# A nanobody against methylated-DNA--protein-cysteine methyltransferase

The target is methylated-DNA--protein-cysteine methyltransferase from Enterobacterales.

Target sequence: MHYAHYHSPFGPLLLVADAVGLRQLWLPNELISRVIPSSWRLDEAYPLLSRTRSLLDAYFAGQRPDWRALPLAPQGTPFQQQVWQQLCTLPYGESSHYAALAEQLGNPRAVRAVGGAVGRNPIAILIPCHRILGKAGNLTGYSGGLAIKQALLDLEGIPYRA

Starting nanobody, numbered sequentially along its chain: ELQLVESGGGLVQAGGSLTVSCAASGRTFSRYNMAWSRQAPGKERELVAGIISIGITTYADTVKGRFTISRDNAKNTLYLQMNSLKPEDTAMYYCAATKALRIGNLENFAYWGQGTQVTVSG

Modelled complex:
Amino acid sequence: MHYAHYHSPFGPLLLVADAVGLRQLWLPNELISRVIPSSWRLDEAYPLLSRTRSLLDAYFAGQRPDWRALPLAPQGTPFQQQVWQQLCTLPYGESSHYAALAEQLGNPRAVRAVGGAVGRNPIAILIPCHRILGKAGNLTGYSGGLAIKQALLDLEGIPYRA
Amino acid sequence: ELQLVESGGGLVQAGGSLTVSCAASGRTFSRYNMAWSRQAPGKERELVAGIISIGITTYADTVKGRFTISRDNAKNTLYLQMNSLKPEDTAMYYCAATKALRIGNLENFAYWGQGTQVTVSG
């Protein structure tokens, strides 16, 4: 595992990758609360991490980078993988809700399980769980806190109820 | 559409203090990221201080510890408190706003005020 720090508008992020792809993105609250394993290697020059930082720079500048240019390799159960893949189909500037996501996965009765998988998203921002709102447009929850979710929605021009 | 109007500039002695303000028109002020920039005669415009919608601030090295940016969302107003002023702080001060979160780069700002002059004599 290779990791690098990224100076975001919200504070420091941690980016984690290996030869397969980008594995994790830690938001500032997660970086404070988690321990970086001693087996992981700080590698600011690792090509995938350097490319990810460049695309994040463009994203936070208000541009629309194509995240498909990055090999995303989140680890999880087959169900979690299906949920995260479906999240990646949500376009920049658009929102959805948990019931719609469950229906798109062919399992409309699994809304709570879908919510659990959305909350366990290991690659924040790039897997766009911030684009999932409540049915009334309310923010619901976010692993990075509602302030960061609101800022990402405002950046993308997504309407919501505060 | 956000309109920005600066005020509070003037002449002040070196070592003195001054607050400049930026009044914003529009219902969505609280969702904008804001900055103060300045332009001295014959120089390029430079970032002075920034504040994103969730309250995180940044400062140019030349003003750290002397200047404080703040915002009052209820009054749609951005502030810059300037202390320990130096003749080098003499400039036209501009308020700016953007939806972009990367506010350290002036080219990301979509809305600009007309400016307020600050002159430090001394």
């Amino acid at each position: 595992m290779h990791y690098a720090h990224y100076h975001s508008p919200f504070g420091p992020l941690l980016l984690v990758a290996d030869a397969v792809g980008l594995r994790q993105l830690w938001l500032p609250n997660e970086l404070i609360s988690r321990v970086i394993p001693s087996s992981w290697r700080l590698d600011e020059a690792y090509p995938l991490l350097s490319r990810t930082r460049s695309l994040l720079d463009a994203y936070f500048a208000g541009q629309r980078p194509d995240w498909r240019a990055l090999p995303l390799a989140p680890q999880g159960t087959p169900f979690q993988q299906q949920v995260w893949q479906q999240l990646c189909t949500l376009p920049y500037g658009e929102s959805s809700h948990y019931a719609a996501l469950a229906e798109q996965l062919g399992n409309p009765r699994a809304v709570r399980a879908v919510g659990g998988a959305v909350g366990r998203n290991p690659i924040a921002i790039l897997i766009p769980c911030h684009r999932i709102l409540g049915k009334a447009g309310n923010l619901t929850g976010y692993s990075g806190g509602l302030a960061i979710k609101q800022a990402l929605l405002d950046l993308e021009g997504i309407p919501y109820r505060a | 559409e956000l309109q920005l109007v600066e005020s509070g500039g003037g002449l002040v002695q070196a070592g003195g203090s001054l607050t400049v303000s930026c009044a914003a028109s529009g219902r969505t002020f609280s969702r904008y990221n804001m900055a103060w920039s300045r332009q001295a005669p014959g120089k390029e415009r430079e970032l002075v201080a920034g504040i994103i919608s969730i309250g995180i601030t940044t400062y140019a090295d030349t003003v750290k510890g002397r200047f404080t940016i703040s915002r009052d969302n209820a009054k749609n107003t951005l502030y810059l408190q300037m202390n320990s002023l130096k003749p080098e702080d003499t400039a036209m001060y501009y308020c700016a706003a953007t939806k972009a979160l990367r506010i350290g780069n002036l080219e990301n700002f979509a809305y600009w005020g007309q400016g307020t002059q600050v002159t430090v004599s001394g």

All structures and effects on binding described here are computed predictions, not measurements.

## CDR2 and CDR3 at the target surface

Problem: Would the N108Y swap in CDR3 be predicted to hurt the nanobody's grip on the target?

Solution: No, predicted binding holds steady. Asn108 and the larger tyrosine both rest against target Ala61, so the ring finds no new partner. Elsewhere, binder Ile54 gains contact with target Ala151, while binder Ile52 leaves target Pro9. The starting design remains the parent, the best design so far and the basis of the next mutant.

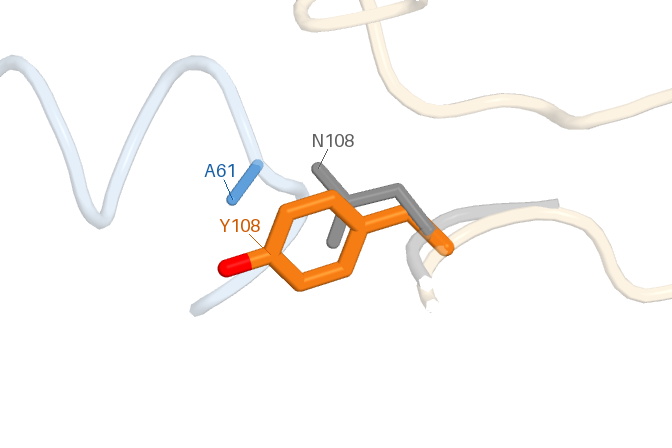
N108Y beside target Ala61, with the old side chain gray, the new one orange and the target's residues blue. The close-ups each come from a single predicted structure, whose polar contacts are dashed; the description keeps to bonds found in a majority of the models.

Problem: Is predicted binding lost with I54V in CDR2?

Solution: Yes, predicted binding declines sharply, and the parent stays. Ile54 lies against target Phe10 and Ala147, whereas the mutant cannot be placed reliably on the target. Valine is just one carbon smaller, which suggests that this hydrophobic patch needs isoleucine's full reach.

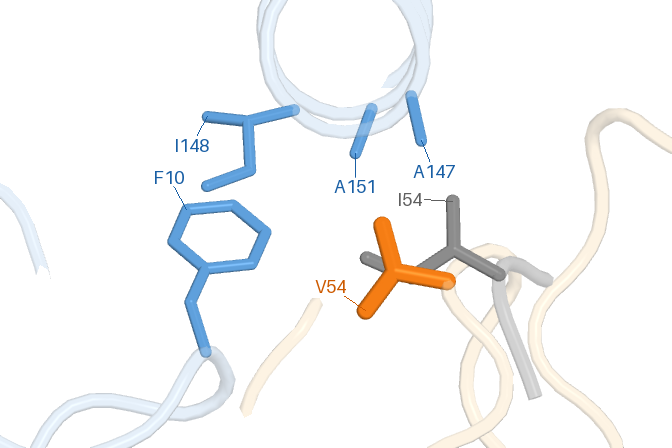
I54V with target Phe10, Ala147, Ile148 and Ala151.

Problem: Is the CDR3 mutant A100V expected to bind worse than the parent?

Solution: No, it is predicted to be equivalent, and the parent is retained. Valine touches target Ala61 as alanine does, although binder Asn108 loses its own contact there. Position 100 seems to have room for a little more bulk without profiting from it.

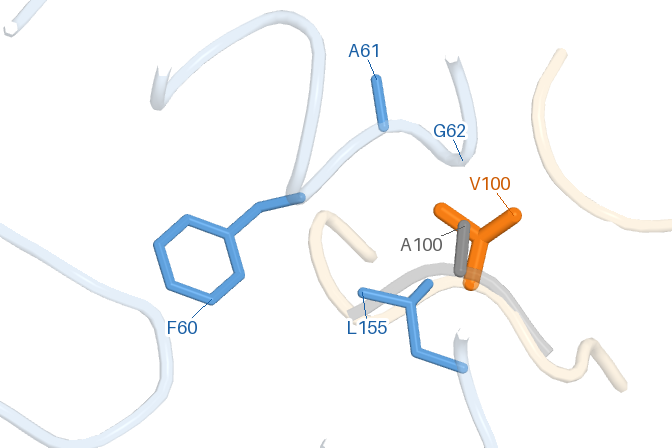
A100V with target Phe60, Ala61, Gly62 and Leu155.

Problem: I54E+I56F+K99I: keep or toss, going by predicted binding?

Solution: Toss; modelled binding is far worse, with no dependable bound arrangement. In the parent, both CDR2 isoleucines lean on target Phe10, and Lys99 in CDR3 only grazes target Asp154 and Leu155. A charged glutamate on a hydrophobic patch is a plausible cause, but the swaps are not tested separately.

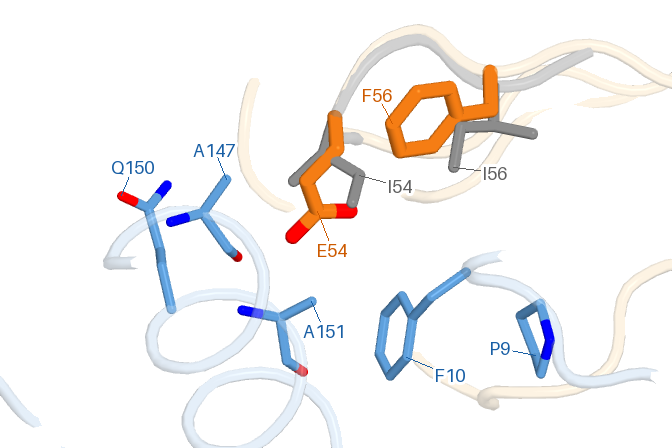
I54E and I56F, overlaid on the parent's pose, with target Pro9, Phe10, Ala147, Gln150 and Ala151.

Problem: Is N108D a neutral change as far as predicted binding goes?

Solution: No, it is predicted to be highly detrimental and is dropped. Asn108 meets target Ala61, but the mutant's placement is uncertain. Since aspartate is about the size of asparagine and the larger tyrosine is tolerated, negative charge is the likelier problem.

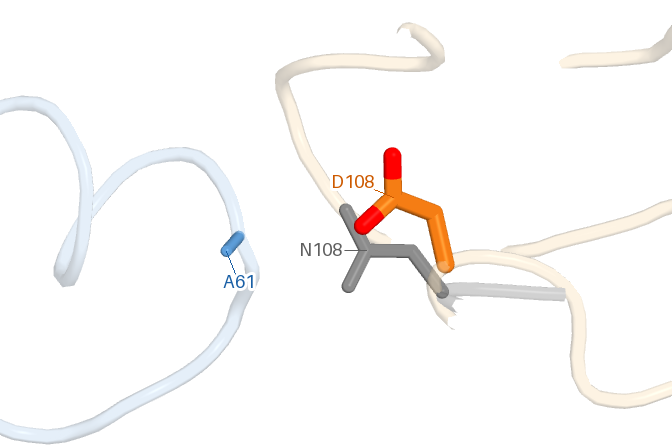
N108D, overlaid on the parent's pose, beside target Ala61.

## Along CDR3 and across to CDR1

Problem: Would I103L+N105R+N108Y, all in CDR3, weaken the modelled grip?

Solution: No, predicted binding improves, and this mutant becomes the parent. Positions 103 and 105 have no persistent target contact before or after, and position 108 still meets target Ala61, so these contacts do not explain the gain. Because N108Y alone is neutral, the benefit presumably needs at least one of the other swaps.

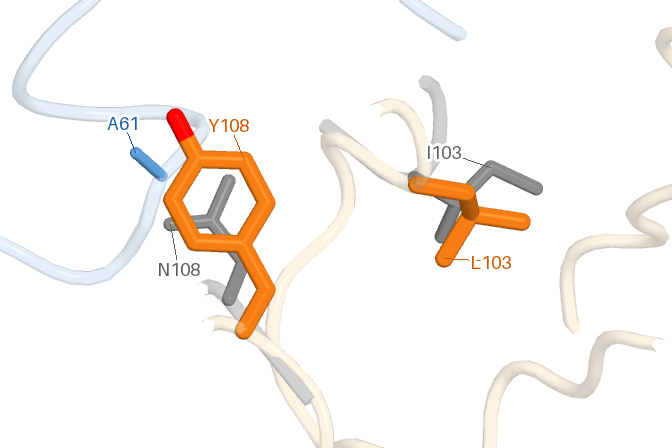
N108Y and I103L, shown with target Ala61.

Problem: Is modelled binding lost with R31T+L101I+Y108F?

Solution: Yes, predicted binding falls steeply, and the parent stands. There, Arg31 in CDR1 lies against target Asp154 and Tyr160, and binder Tyr108 against target Ala61. Leu101 in CDR3 nestles among target Pro9, Phe10, Phe60, Ala151 and Leu155. The mutant alters all these sites at once and yields no trustworthy complex, so no single swap can be blamed.

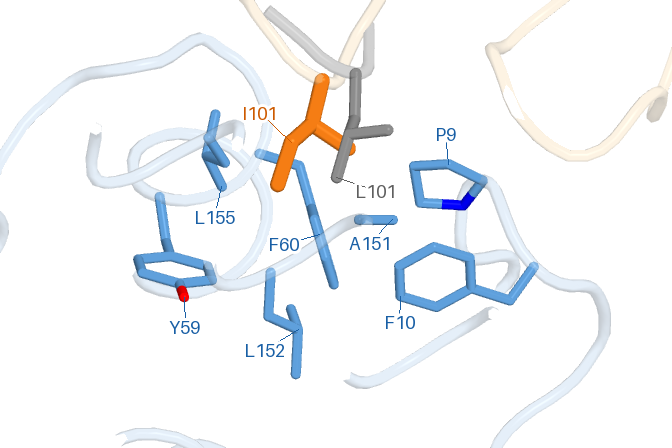
L101I, overlaid on the parent's pose, among target residues including Pro9, Phe10, Phe60, Ala151 and Leu155.

Problem: Is the CDR3 mutant G104D predicted to bind worse than the parent?

Solution: No, it is predicted to be far better and becomes the new parent. Neither glycine nor aspartate holds a contact with the target. Nearby, binder Arg102 gives up hydrogen bonds to target Tyr6 and the His7 backbone and settles against target Asp57. Aspartate is less flexible than glycine and may steady the loop, an indirect effect that can only be inferred.

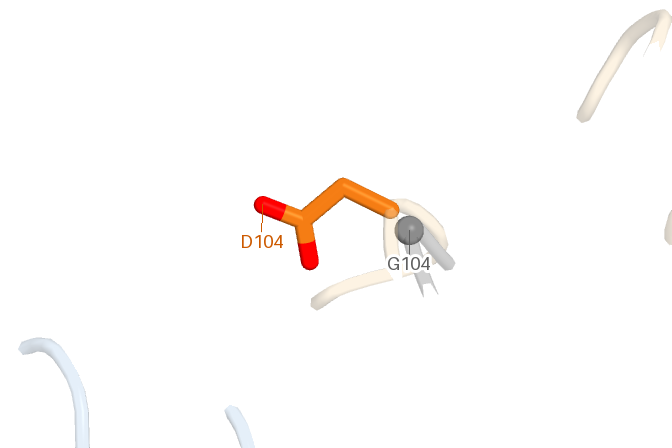
G104D, with no target residue close enough to be drawn.

## Around target Phe10, Asp57 and Phe60

Problem: I54L in CDR2: keep or toss, in terms of computed binding?

Solution: Toss; predicted binding worsens. Leucine retains the contacts with target Phe10 and Ala147 but misses Ala151, and binder Ile52 shifts from target Phe10 to Pro9. Leucine matches isoleucine in size and valine matches its branching, yet both fare worse, so the site appears to want both features.

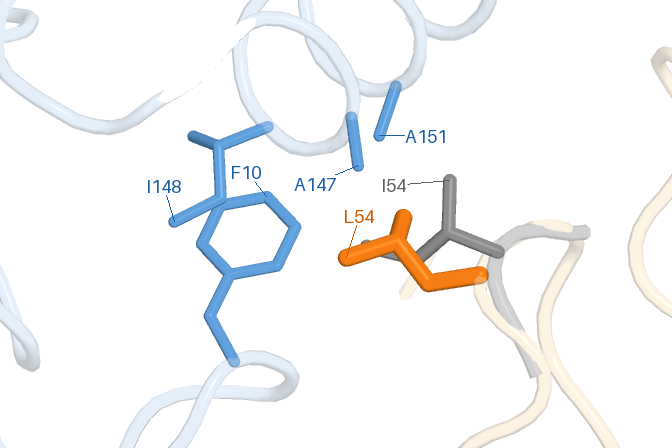
I54L with target Phe10, Ala147, Ile148 and Ala151.

Problem: Is R102Y in CDR3 neutral for modelled binding?

Solution: No, it is predicted to be very harmful, so the parent stays. Arg102 forms a salt bridge with target Asp57 and lies along Phe60 and Ala61. Tyrosine keeps the backbone hydrogen bond to target Phe60 and adds hydrogen bonds to target Tyr6 and the His7 backbone, but loses the salt bridge and the Ala61 contact. Binder Leu101 also parts from target Ala151. The new bonds apparently cannot make up for these losses.

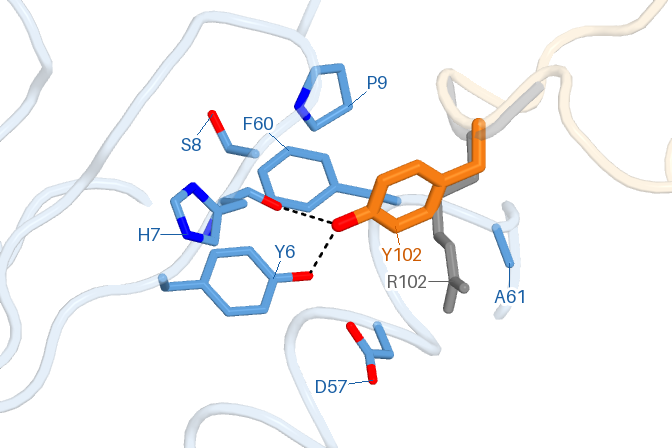
R102Y with target residues including Tyr6, His7, Pro9, Asp57, Phe60 and Ala61.

Problem: Would A100F+L101M+R102V in CDR3 be expected to loosen the binder's hold?

Solution: Yes, predicted binding weakens greatly, and the mutant is set aside. No convincing docking emerges. The swaps put a bulky ring where alanine meets target Ala61, replace the leucine in the hydrophobic pocket and remove the charge that pairs with target Asp57. Any of these could contribute.

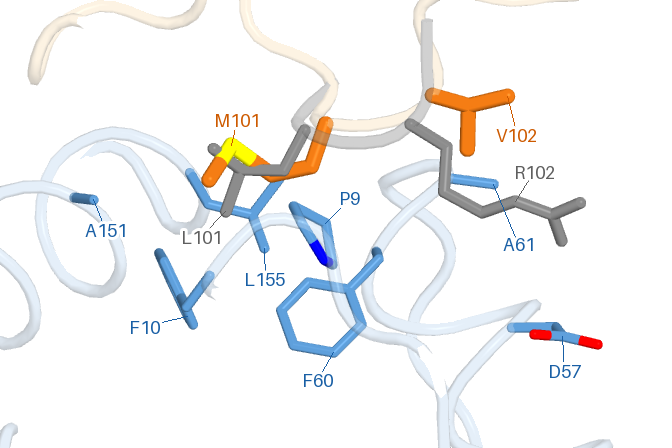
L101M and R102V with target Pro9, Phe10, Asp57, Phe60, Ala61, Ala151 and Leu155.

Problem: Is predicted binding lost with A100P+R105N+Y108N?

Solution: Yes, computed binding declines, and the parent is kept. Pro100 adds target Gly62 to the existing Ala61 contact, position 105 still has no stable partner, and Asn108 only brushes Ala61, where tyrosine rests against it. The cost may come from undoing earlier swaps or from proline constraining CDR3; this mutant cannot separate the two.

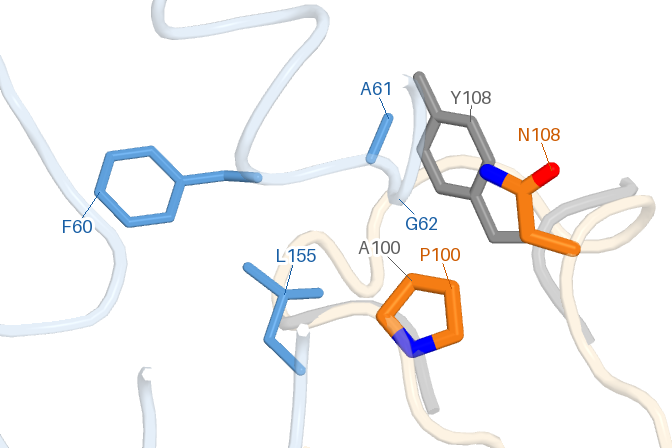
A100P and Y108N with target Phe60, Ala61, Gly62 and Leu155.

Problem: Is A100V+R102N+L103I modelled as a worse binder than the parent?

Solution: Yes, it is predicted to be far worse and is discarded. Val100 reaches target Gly62 and Leu155 as well as Ala61, and position 103 still makes no lasting contact. Asn102 hydrogen-bonds to the backbones of target Asp57 and Phe60 but cannot form the salt bridge. That loss is the leading suspect, given R102Y and the neutrality of A100V in the starting design, though it is not isolated here.

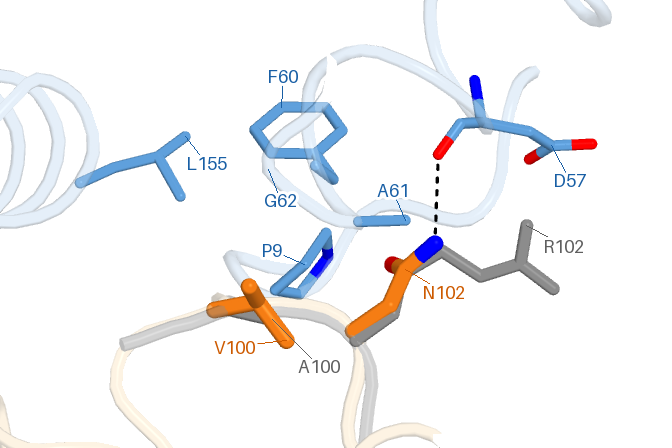
R102N and A100V with target Pro9, Asp57, Phe60, Ala61, Gly62 and Leu155.

## Side chains facing the target's Pro9–Phe10 loop

Problem: I56P in CDR2: keep or toss, going by modelled binding?

Solution: Either; predicted binding is about the same, so the parent carries on. Ile56 leans on target Phe10, whereas proline merely skims Pro9, and binder Ile52 picks up a Pro9 contact. The packing at position 56 seems dispensable, or else is compensated.

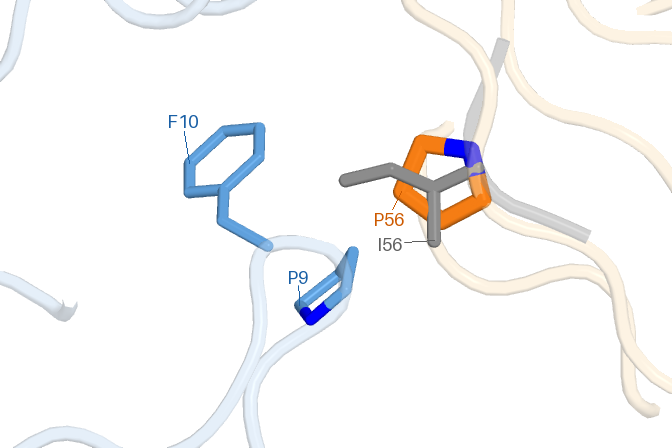
I56P with target Pro9 and Phe10.

Problem: Is L101I on its own a neutral change for predicted binding?

Solution: No, it is computed to be detrimental, and Leu101 stays. Isoleucine touches the same target residues, Pro9, Phe10, Phe60, Ala151 and Leu155, and keeps the backbone hydrogen bond to Phe60. Binder Arg102 loses target Ala61, while binder Arg31 and Ser53 gain hydrogen bonds to the target's Ile158 backbone and Asp154, respectively. These contacts do not clearly explain the decline; branching nearer the backbone may fit the pocket less well.

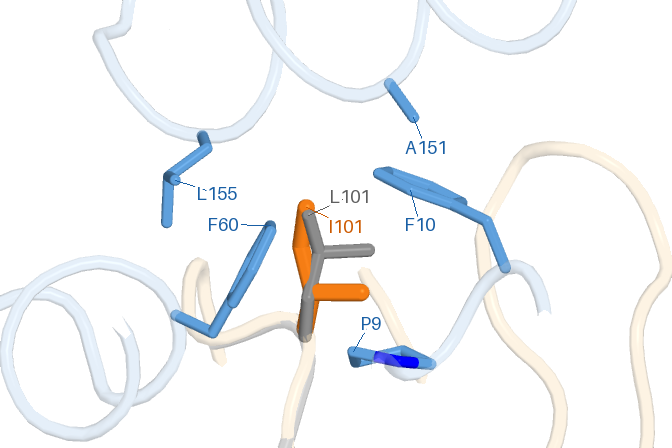
L101I with target Pro9, Phe10, Phe60, Ala151 and Leu155.

Problem: Would I52T in CDR2 hurt the predicted grip on the target?

Solution: Yes, modelled binding weakens greatly, and the parent is retained. Ile52 sits against target Phe10, while threonine keeps no consistent contact with the target. A shorter, more polar side chain probably fails to cover the aromatic ring.

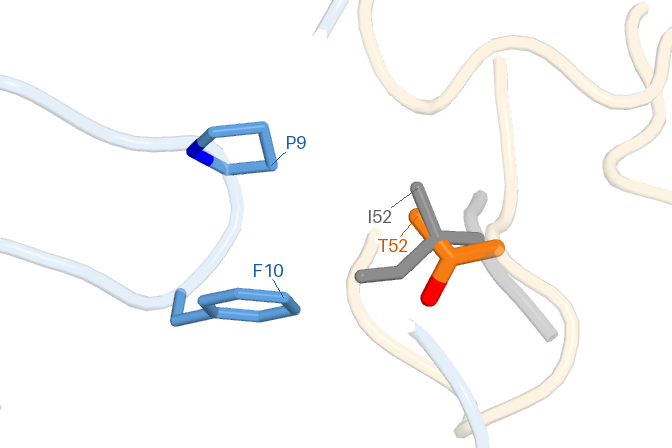
I52T with target Pro9 and Phe10.

## The whole interface

The best design overall carries I103L+G104D+N105R+N108Y. It is predicted to bind far better than the start, with a confidently modelled interface.

Final sequence: ELQLVESGGGLVQAGGSLTVSCAASGRTFSRYNMAWSRQAPGKERELVAGIISIGITTYADTVKGRFTISRDNAKNTLYLQMNSLKPEDTAMYYCAATKALRLDRLEYFAYWGQGTQVTVSG

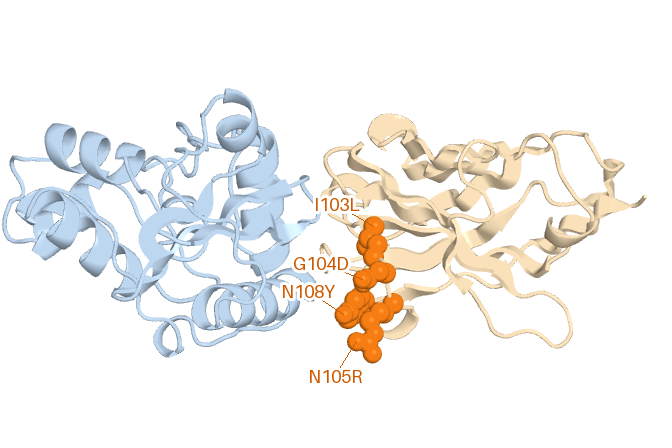
The final complex, with the target pale blue, the binder pale orange and side chains that differ from the start as orange spheres.

The predictions favor a binder that covers the target's hydrophobic surface around Phe10 with closely fitting aliphatic side chains: isoleucine at 52 and 54, and leucine at 101. They also favor arginine at 102, paired with target Asp57, while the backbones of binder residues 101 and 102 hydrogen-bond to target Phe60. Further along CDR3, Asp104 helps without a direct contact, and Leu103, Arg105 and Tyr108 are favored as a group.

Binder position 56 tolerates proline, and position 100 accepts valine in the starting design. The predictions argue against shortening or rebranching Ile54, rebranching Leu101, putting a small polar residue at 52, removing the positive charge at 102 or placing aspartate at 108.